# Reading a minibinder's interface with an anti-sigma factor antagonist

The starting design was a three-helix, 63-residue minibinder set against an anti-sigma factor antagonist from unclassified Ignavibacteria.

Target sequence (possibly a single domain): MNFSQEKINGILVEHVHLSRATKDHAEQFKKFLMKDIEENHFDMIVDLSECEFIDSTFISALVTALKAINQKEGSLKIITNHSEVQSVLELTGMVKVFEVHKDVKEAVDSYRP

Starting binder: SSRKKLIELLVAIFENPKMADKYFKQVEGLKKKRDAGEFPSAEALLEQVQPVLAPVYKEFMND

Co-folded model of the target and the binder:
């Protein structure tokens, strides 16, 4: 399975089981995220911790989801701990629009008051 | 707010695959400048996002 999901403390976590998050899987990924949003999940964590690389097409899927989630006043948070993915998120300005965390616990805990 | 404007611009660019590809190539240019030590801080680097995004958007929207 390239993608899986689970709920942790009521927060939906989307796991991306790809070493390279690229155009080859971007449309399937977008469909998963948008289906969750259609099912009224507006607070999500996308776990990219297995990803060593990300391209512009995969980022476009994240941005599409961000647009929809922001319209519902929700949040989209990202897990990554690989320097190449972190660098891309910094250089594209995505760190200004997504919260980025190092692991699942940190990301889930960020929802607590 | 500046965050809302940034989101709107990023959405506009990444909804168009050719704009997104153009922006990604400009980002590679920023990476080269960072690796060469041209930015004194992470904040200085991030201030270049909108000056790079806006021209890419305008290129595709102008006649």
């Amino acid at each position: 399975m390239n993608f899986s999901q689970e709920k942790i403390n009521g927060i939906l976590v989307e796991h991306v089981h790809l070493s390279r998050a690229t155009k080859d899987h971007a449309e399937q990924f977008k469909k998963f995220l948008m289906k969750d949003i259609e099912e009224n999940h507006f607070d999500m964590i996308v776990d990219l911790s297995e990803c060593e690389f990300i391209d512009s097409t995969f980022i476009s899927a994240l941005v599409t989801a961000l647009k929809a989630i922001n319209q519902k006043e929700g949040s989209l948070k990202i897990i990554t701990n690989h320097s190449e993915v972190q660098s891309v998120l910094e250089l594209t300005g995505m760190v200004k629009v997504f919260e980025v965390h190092k692991d699942v616990k940190e990301a889930v805990d960020s929802y607590r008051p | 707010s500046s965050r809302k404007k940034l989101i709107e611009l990023l959405v506009a660019i990444f909804e168009n695959p050719k704009m997104a590809d153009k922006y990604f190539k400009q980002v590679e240019g920023l990476k080269k400048k960072r690796d060469a030590g041209e930015f004194p801080s992470a904040e200085a680097l991030l201030e270049q996002v909108q000056p790079v995004l806006a021209p890419v958007y305008k290129e595709f929207m102008n006649d």

Helix 1 laid L10 against target M94 and V97, and F14 against target I59, S60, V63 and M94. Helix 2 brought Y23, F24 and V27 around target T92, while helix 3 touched the stretch from target L91 to K96. Salt bridges joined binder E15 to target K67 and binder R34 to target E90.

All structures and binding effects here are computed estimates that only experiments could confirm. Each mutant was built on the running best, and swaps always name binder residues.

## 1. I7V/F60L

I7 touched target L66 and V97, while binder F60 had no lasting contact. Predicted binding for this mutant came out about level with the start. Valine kept both contacts and the new leucine only grazed target K96, so the interface seemed little changed. Neither swap was kept.

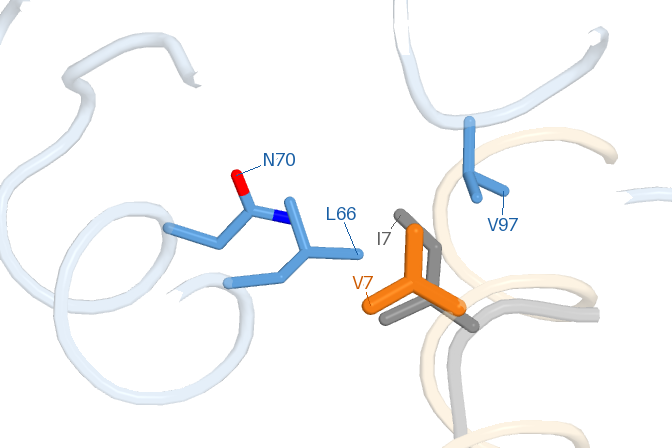
I7V beside target L66, N70 and V97, with the old side chain gray, the new one orange and target residues blue. Only one of the repeated predictions is pictured each time, with dashes for its possible hydrogen bonds; the discussion ignores those that don't recur across predictions.

## 2. L6Q/V11A/F14R/K31R

L6 lay against target K96 and V97, V11 against V63 and K67, F14 against the patch around I59, and K31 against L91. These swaps made for a far worse predicted binder, and were dropped. The mutant could not be placed on the target with confidence. Stripping three hydrophobic side chains from helix 1, and putting a charge in F14's greasy site, probably undid the fit.

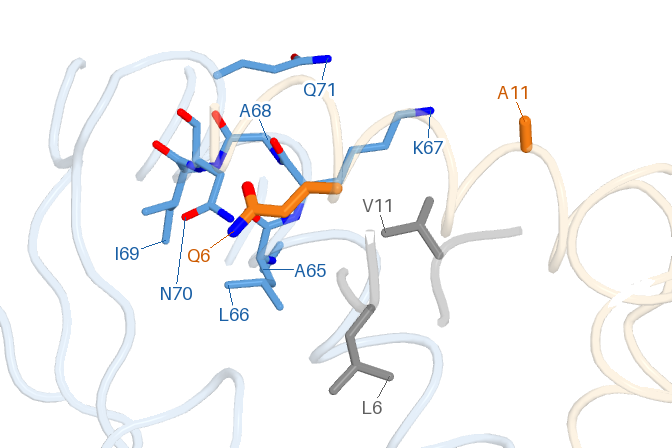
L6Q and V11A, overlaid on the earlier design's pose, near target L66, K67 and N70.

## 3. V27Q/K31L

Both old residues touched target L91, and V27 also reached T92. The computed binding verdict: worsened, so the starting design stayed. Both replacements still met L91, but Q27 missed T92, and binder R34 lost its hydrogen bond to target S87. Polar glutamine may suit this snug spot poorly, though K31L could share the blame.

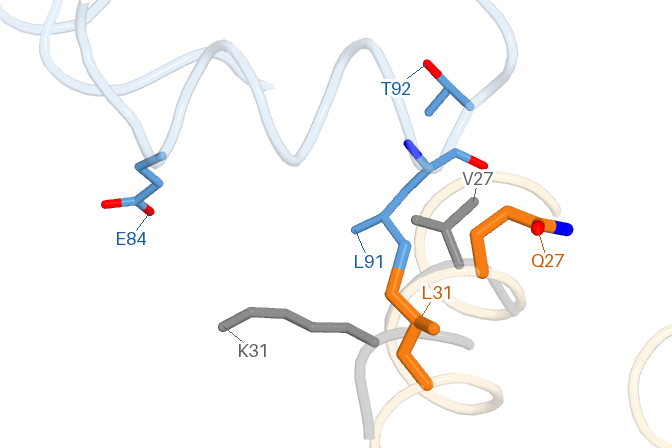
V27Q and K31L with target E84, L91 and T92.

## 4. I7V/E28M

I7 again started against target L66 and V97, while E28 had no regular partner. With these swaps, the complex was predicted to be more stable, and the mutant became the running best. V7 touched only V97, but M28 reached target V88. Since I7V had appeared in a tie, methionine's added hydrophobic contact was the likelier help, although it was never tested alone.

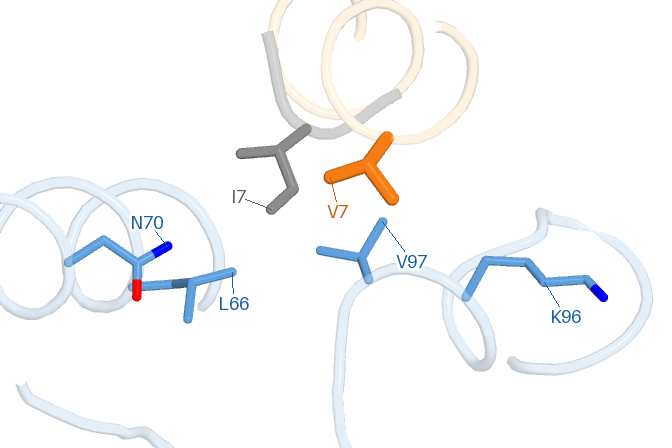
I7V near target L66, N70, K96 and V97.

## 5. L6F/F14W

L6 rested on target K96. F14 covered target S56, I59, S60, V63 and M94, with a backbone hydrogen bond to S60. Modelled binding was roughly at parity, leaving the running best in place. W14 kept all those contacts and added target T92, which binder F24 lost, while F6 shifted to target V97. The site apparently had room for a larger aromatic ring.

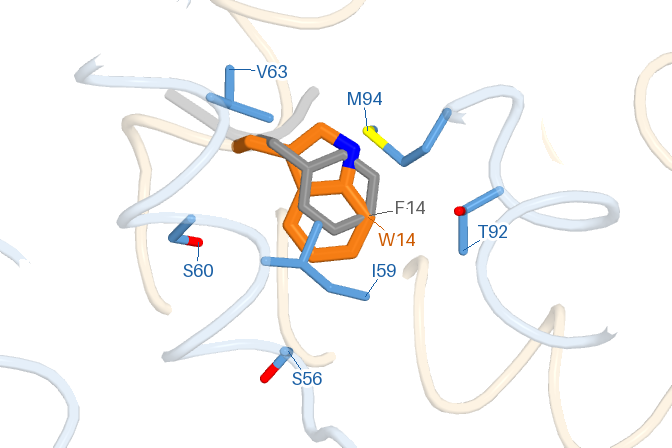
F14W among target S56, I59, S60, V63, T92 and M94.

## 6. Y23R/L45F

Y23 lay on target T92 and hydrogen-bonded to its backbone, and L45 touched target L91. The pair made for an essentially unchanged binder in the predictions, and was not kept. R23 merely brushed L91, while F45 held on to it. The contacts did not explain why losing tyrosine's hydrogen bond cost so little.

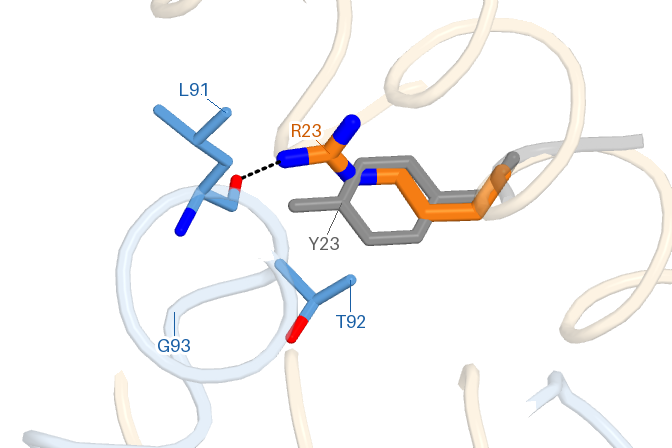
Y23R beside target L91, T92 and G93.

## 7. E15S/L46M

E15 formed a salt bridge with target K67, and L46 by now had no persistent contact. The predicted verdict on binding: improved, and both swaps carried forward. S15 hydrogen-bonded to K67, binder V11 regained contact with that lysine, and M46 skimmed target L91. A small polar partner seemed enough for K67, perhaps because exposed salt bridges often contribute little.

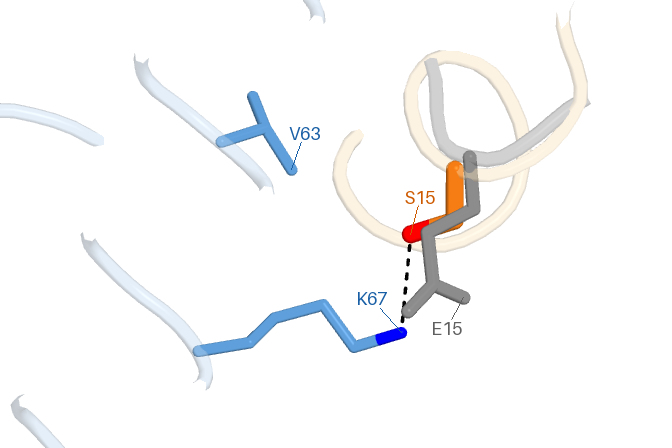
E15S near target V63 and K67.

## 8. L6Y/D63Q

L6 touched target K96, while D63, the binder's last residue, had no steady partner. Once the binder took these swaps, the complex was expected to be more stable, making this the running best. Y6 stayed on K96, and Q63 remained off the interface. Tyrosine offers lysine a broad face, and binder D35 no longer sat near the like-charged target E84, but neither clearly accounted for the gain.

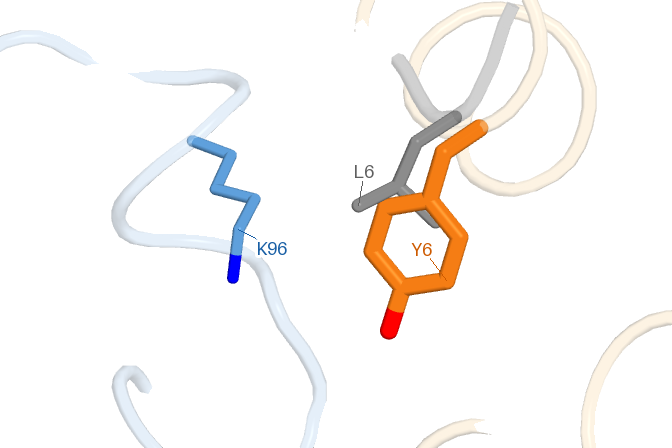
L6Y beside target K96.

## 9. R3Q/F24Q

R3 leaned on target K96, and F24 spanned target D55, S56, I59, V88 and T92. The computed result was a large loss of binding, and the mutant was discarded. Q3 hardly reached K96. Q24 hydrogen-bonded to the backbone of S56 and kept T92, but gave up D55, I59 and V88. One polar bond was probably a poor trade for the ring's broad hydrophobic cover.

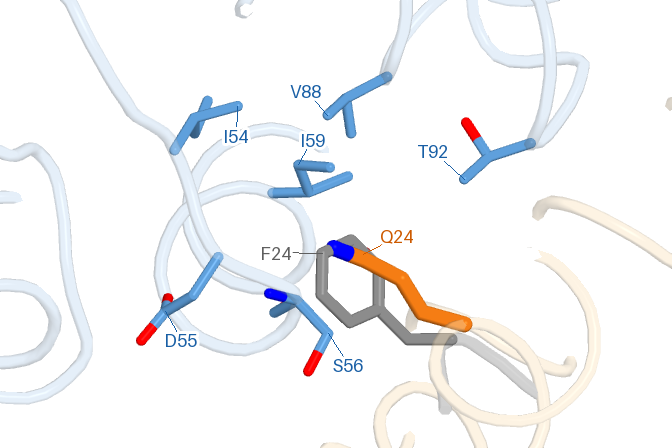
F24Q with target D55, S56, I59, V88 and T92.

## 10. V7A/V11L/F14V/L45I

V7 touched target K96, V11 met K67, F14 filled its patch around I59, and L45 lay on L91. Together the swaps made for a much worse modelled binder, and were rejected. V14 retained only target V63 and M94, A7 and L11 made glancing contacts, and I45 came away. Shrinking F14 was the leading suspect: valine is hydrophobic, but probably too short to span the site.

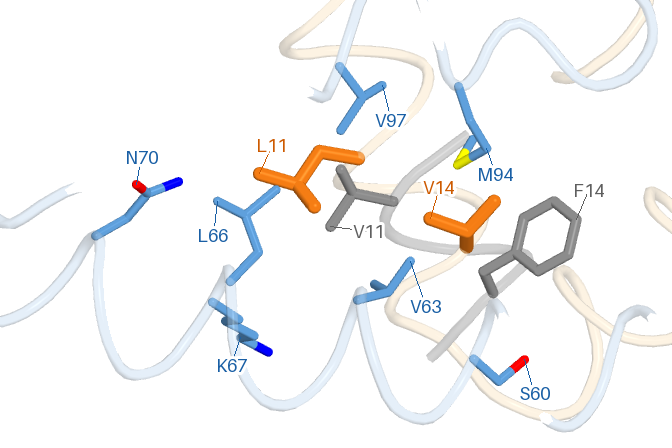
F14V and V11L near target S60, V63, L66, K67 and M94.

## 11. Y6E/A20G/L45V/Q48E

Y6 rested on target K96, A20 grazed S56 and S60, L45 touched L91, and Q48 had no regular contact. The predicted binding verdict: steady, so the running best stood. E6 formed a salt bridge with K96, G20 still brushed S56, V45 kept L91, and E48 stayed clear. The target lysine seemed to accept either an aromatic or an acidic neighbor.

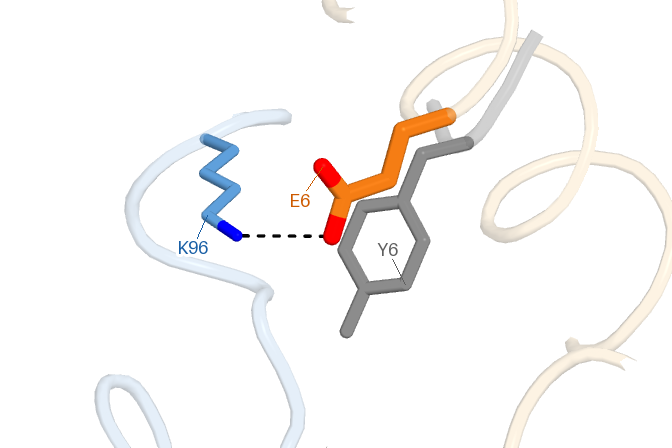
Y6E beside target K96.

## 12. A20L/K31R

A20 sat lightly by target S56 and S60. K31 lay on target L91 and formed a salt bridge with E84. With both replaced, the complex was predicted to be less stable, and neither swap was kept. R31 added a hydrogen bond to target S87 and L20 pressed on S56, but binder F14 lost target S56 and S60, and F24 lost I59. Leucine may have crowded the two rings.

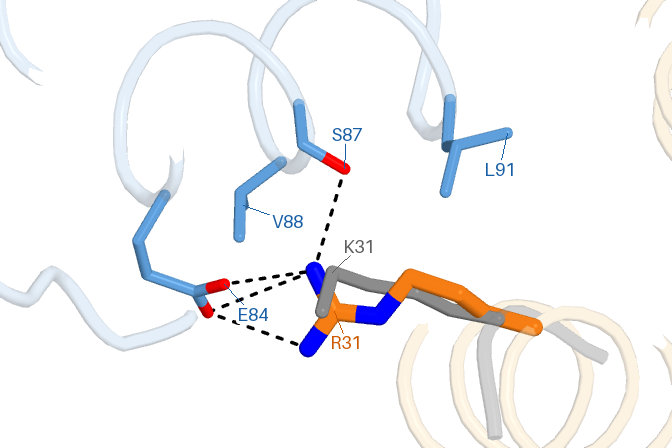
R31 from the K31R swap with target E84, S87, V88 and L91.

## 13. L10S/F14D/A20I/D21Y

L10 covered target G93, M94 and V97, F14 occupied the neighboring patch, and A20 and D21 skimmed target S56. Predicted binding fell far below the running best, which stayed. No reliable binding pose emerged. Serine and aspartate replaced two central hydrophobic residues, and burying aspartate's charge would likely be especially costly.

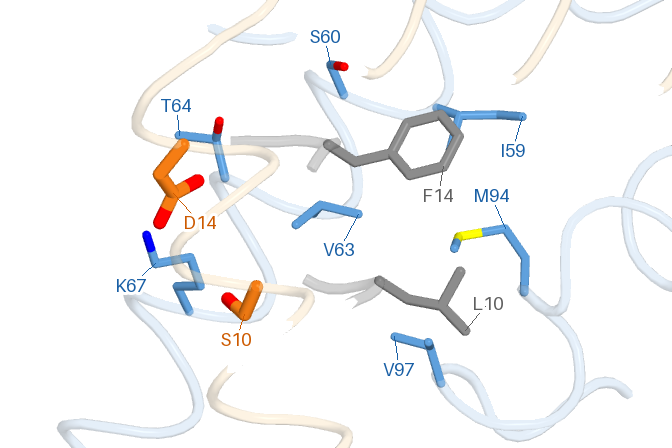
F14D and L10S, overlaid on the earlier design's pose, near target I59, S60, V63, M94 and V97.

## 14. V7K/L10I/A20Y/M46L

V7 touched target K96, and L10 met G93, M94 and V97. A20 grazed target S56 and S60, as M46 did E90 and L91. The combination made for a worse computed binder, and was set aside. I10 and L46 preserved their contacts, K7 moved to target V97, and Y20 spread over S56, T57 and S60. Binder F14 again lost target S60 and F24 lost I59, suggesting that bulk at position 20 disturbed them.

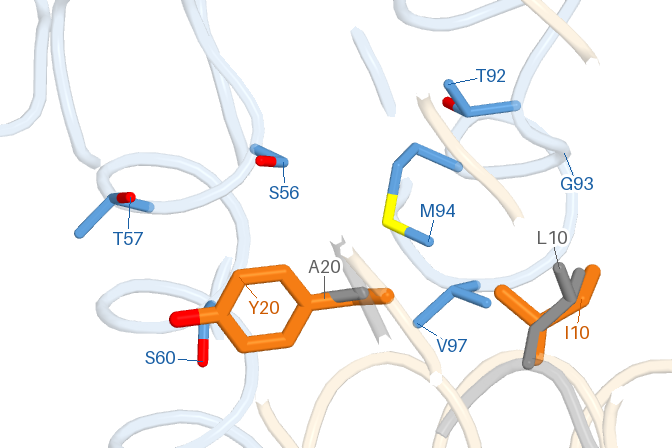
L10I and A20Y with target S56, T57, S60, G93, M94 and V97.

## 15. R3K/Y23Q

R3 touched target K96, while Y23 lay on T92 and bonded to its backbone. The modelled verdict on binding: worsened, and both swaps were dropped. Neither replacement held a contact, and binder L10 and F14 lost some packing. Losing tyrosine may have mattered, but the earlier tie with Y23R/L45F argued against its being indispensable.

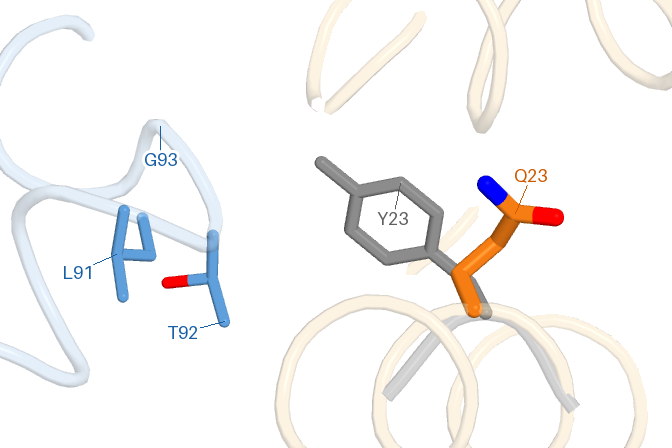
Y23Q near target L91, T92 and G93.

## 16. V11L/I13V/A42R/L45V

V11 touched target K67 and L45 touched L91, while I13 and A42 had no lasting contacts. Given these swaps, the complex was predicted to be more stable, and all were kept. R42 formed a salt bridge with target E90. L11 brushed target V63, L66 and V97, V45 stayed on L91, and V13 remained off the interface. The new charge pair was a plausible contributor, though no mutant isolated it.

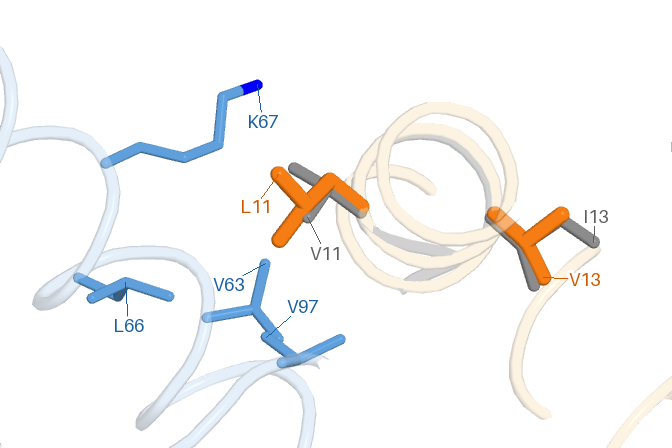
V11L and I13V with target V63, L66, K67 and V97.

## What this target wants

Mutant 16 was the best overall, with a confidently modelled interface and far better predicted binding than the start. It accumulated I7V/E28M, E15S/L46M, L6Y/D63Q and V11L/I13V/A42R/L45V.

Final binder: SSRKKYVELLLAVFSNPKMADKYFKQVMGLKKKRDAGEFPSREAVMEQVQPVLAPVYKEFMNQ

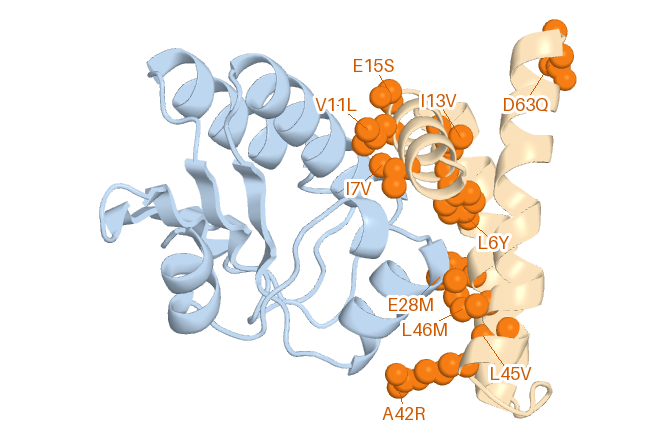
The whole final complex, with the target pale blue, the binder pale orange and side chains that differ from the start as orange spheres.

The predictions favor a hydrophobic center built on aromatic rings: binder position 14 over target I59, V63 and M94, and position 24 over I59, V88 and T92. Around them, they favor aliphatic side chains at 10 for target M94 and V97, at 27 and 45 for L91, and at 28 for V88, with tyrosine at 23 a reasonable partner for T92.

At the rim, the favored design answers target K67 with S15, E84 with K31, S87 with R34, E90 with R42, and K96 with Y6. Since the swaps came in groups, each assignment is an inference. The predictions argue against small or charged residues at binder position 14, polar ones at 10, 24 and 27, and bulk at 20, even when it brings a new contact.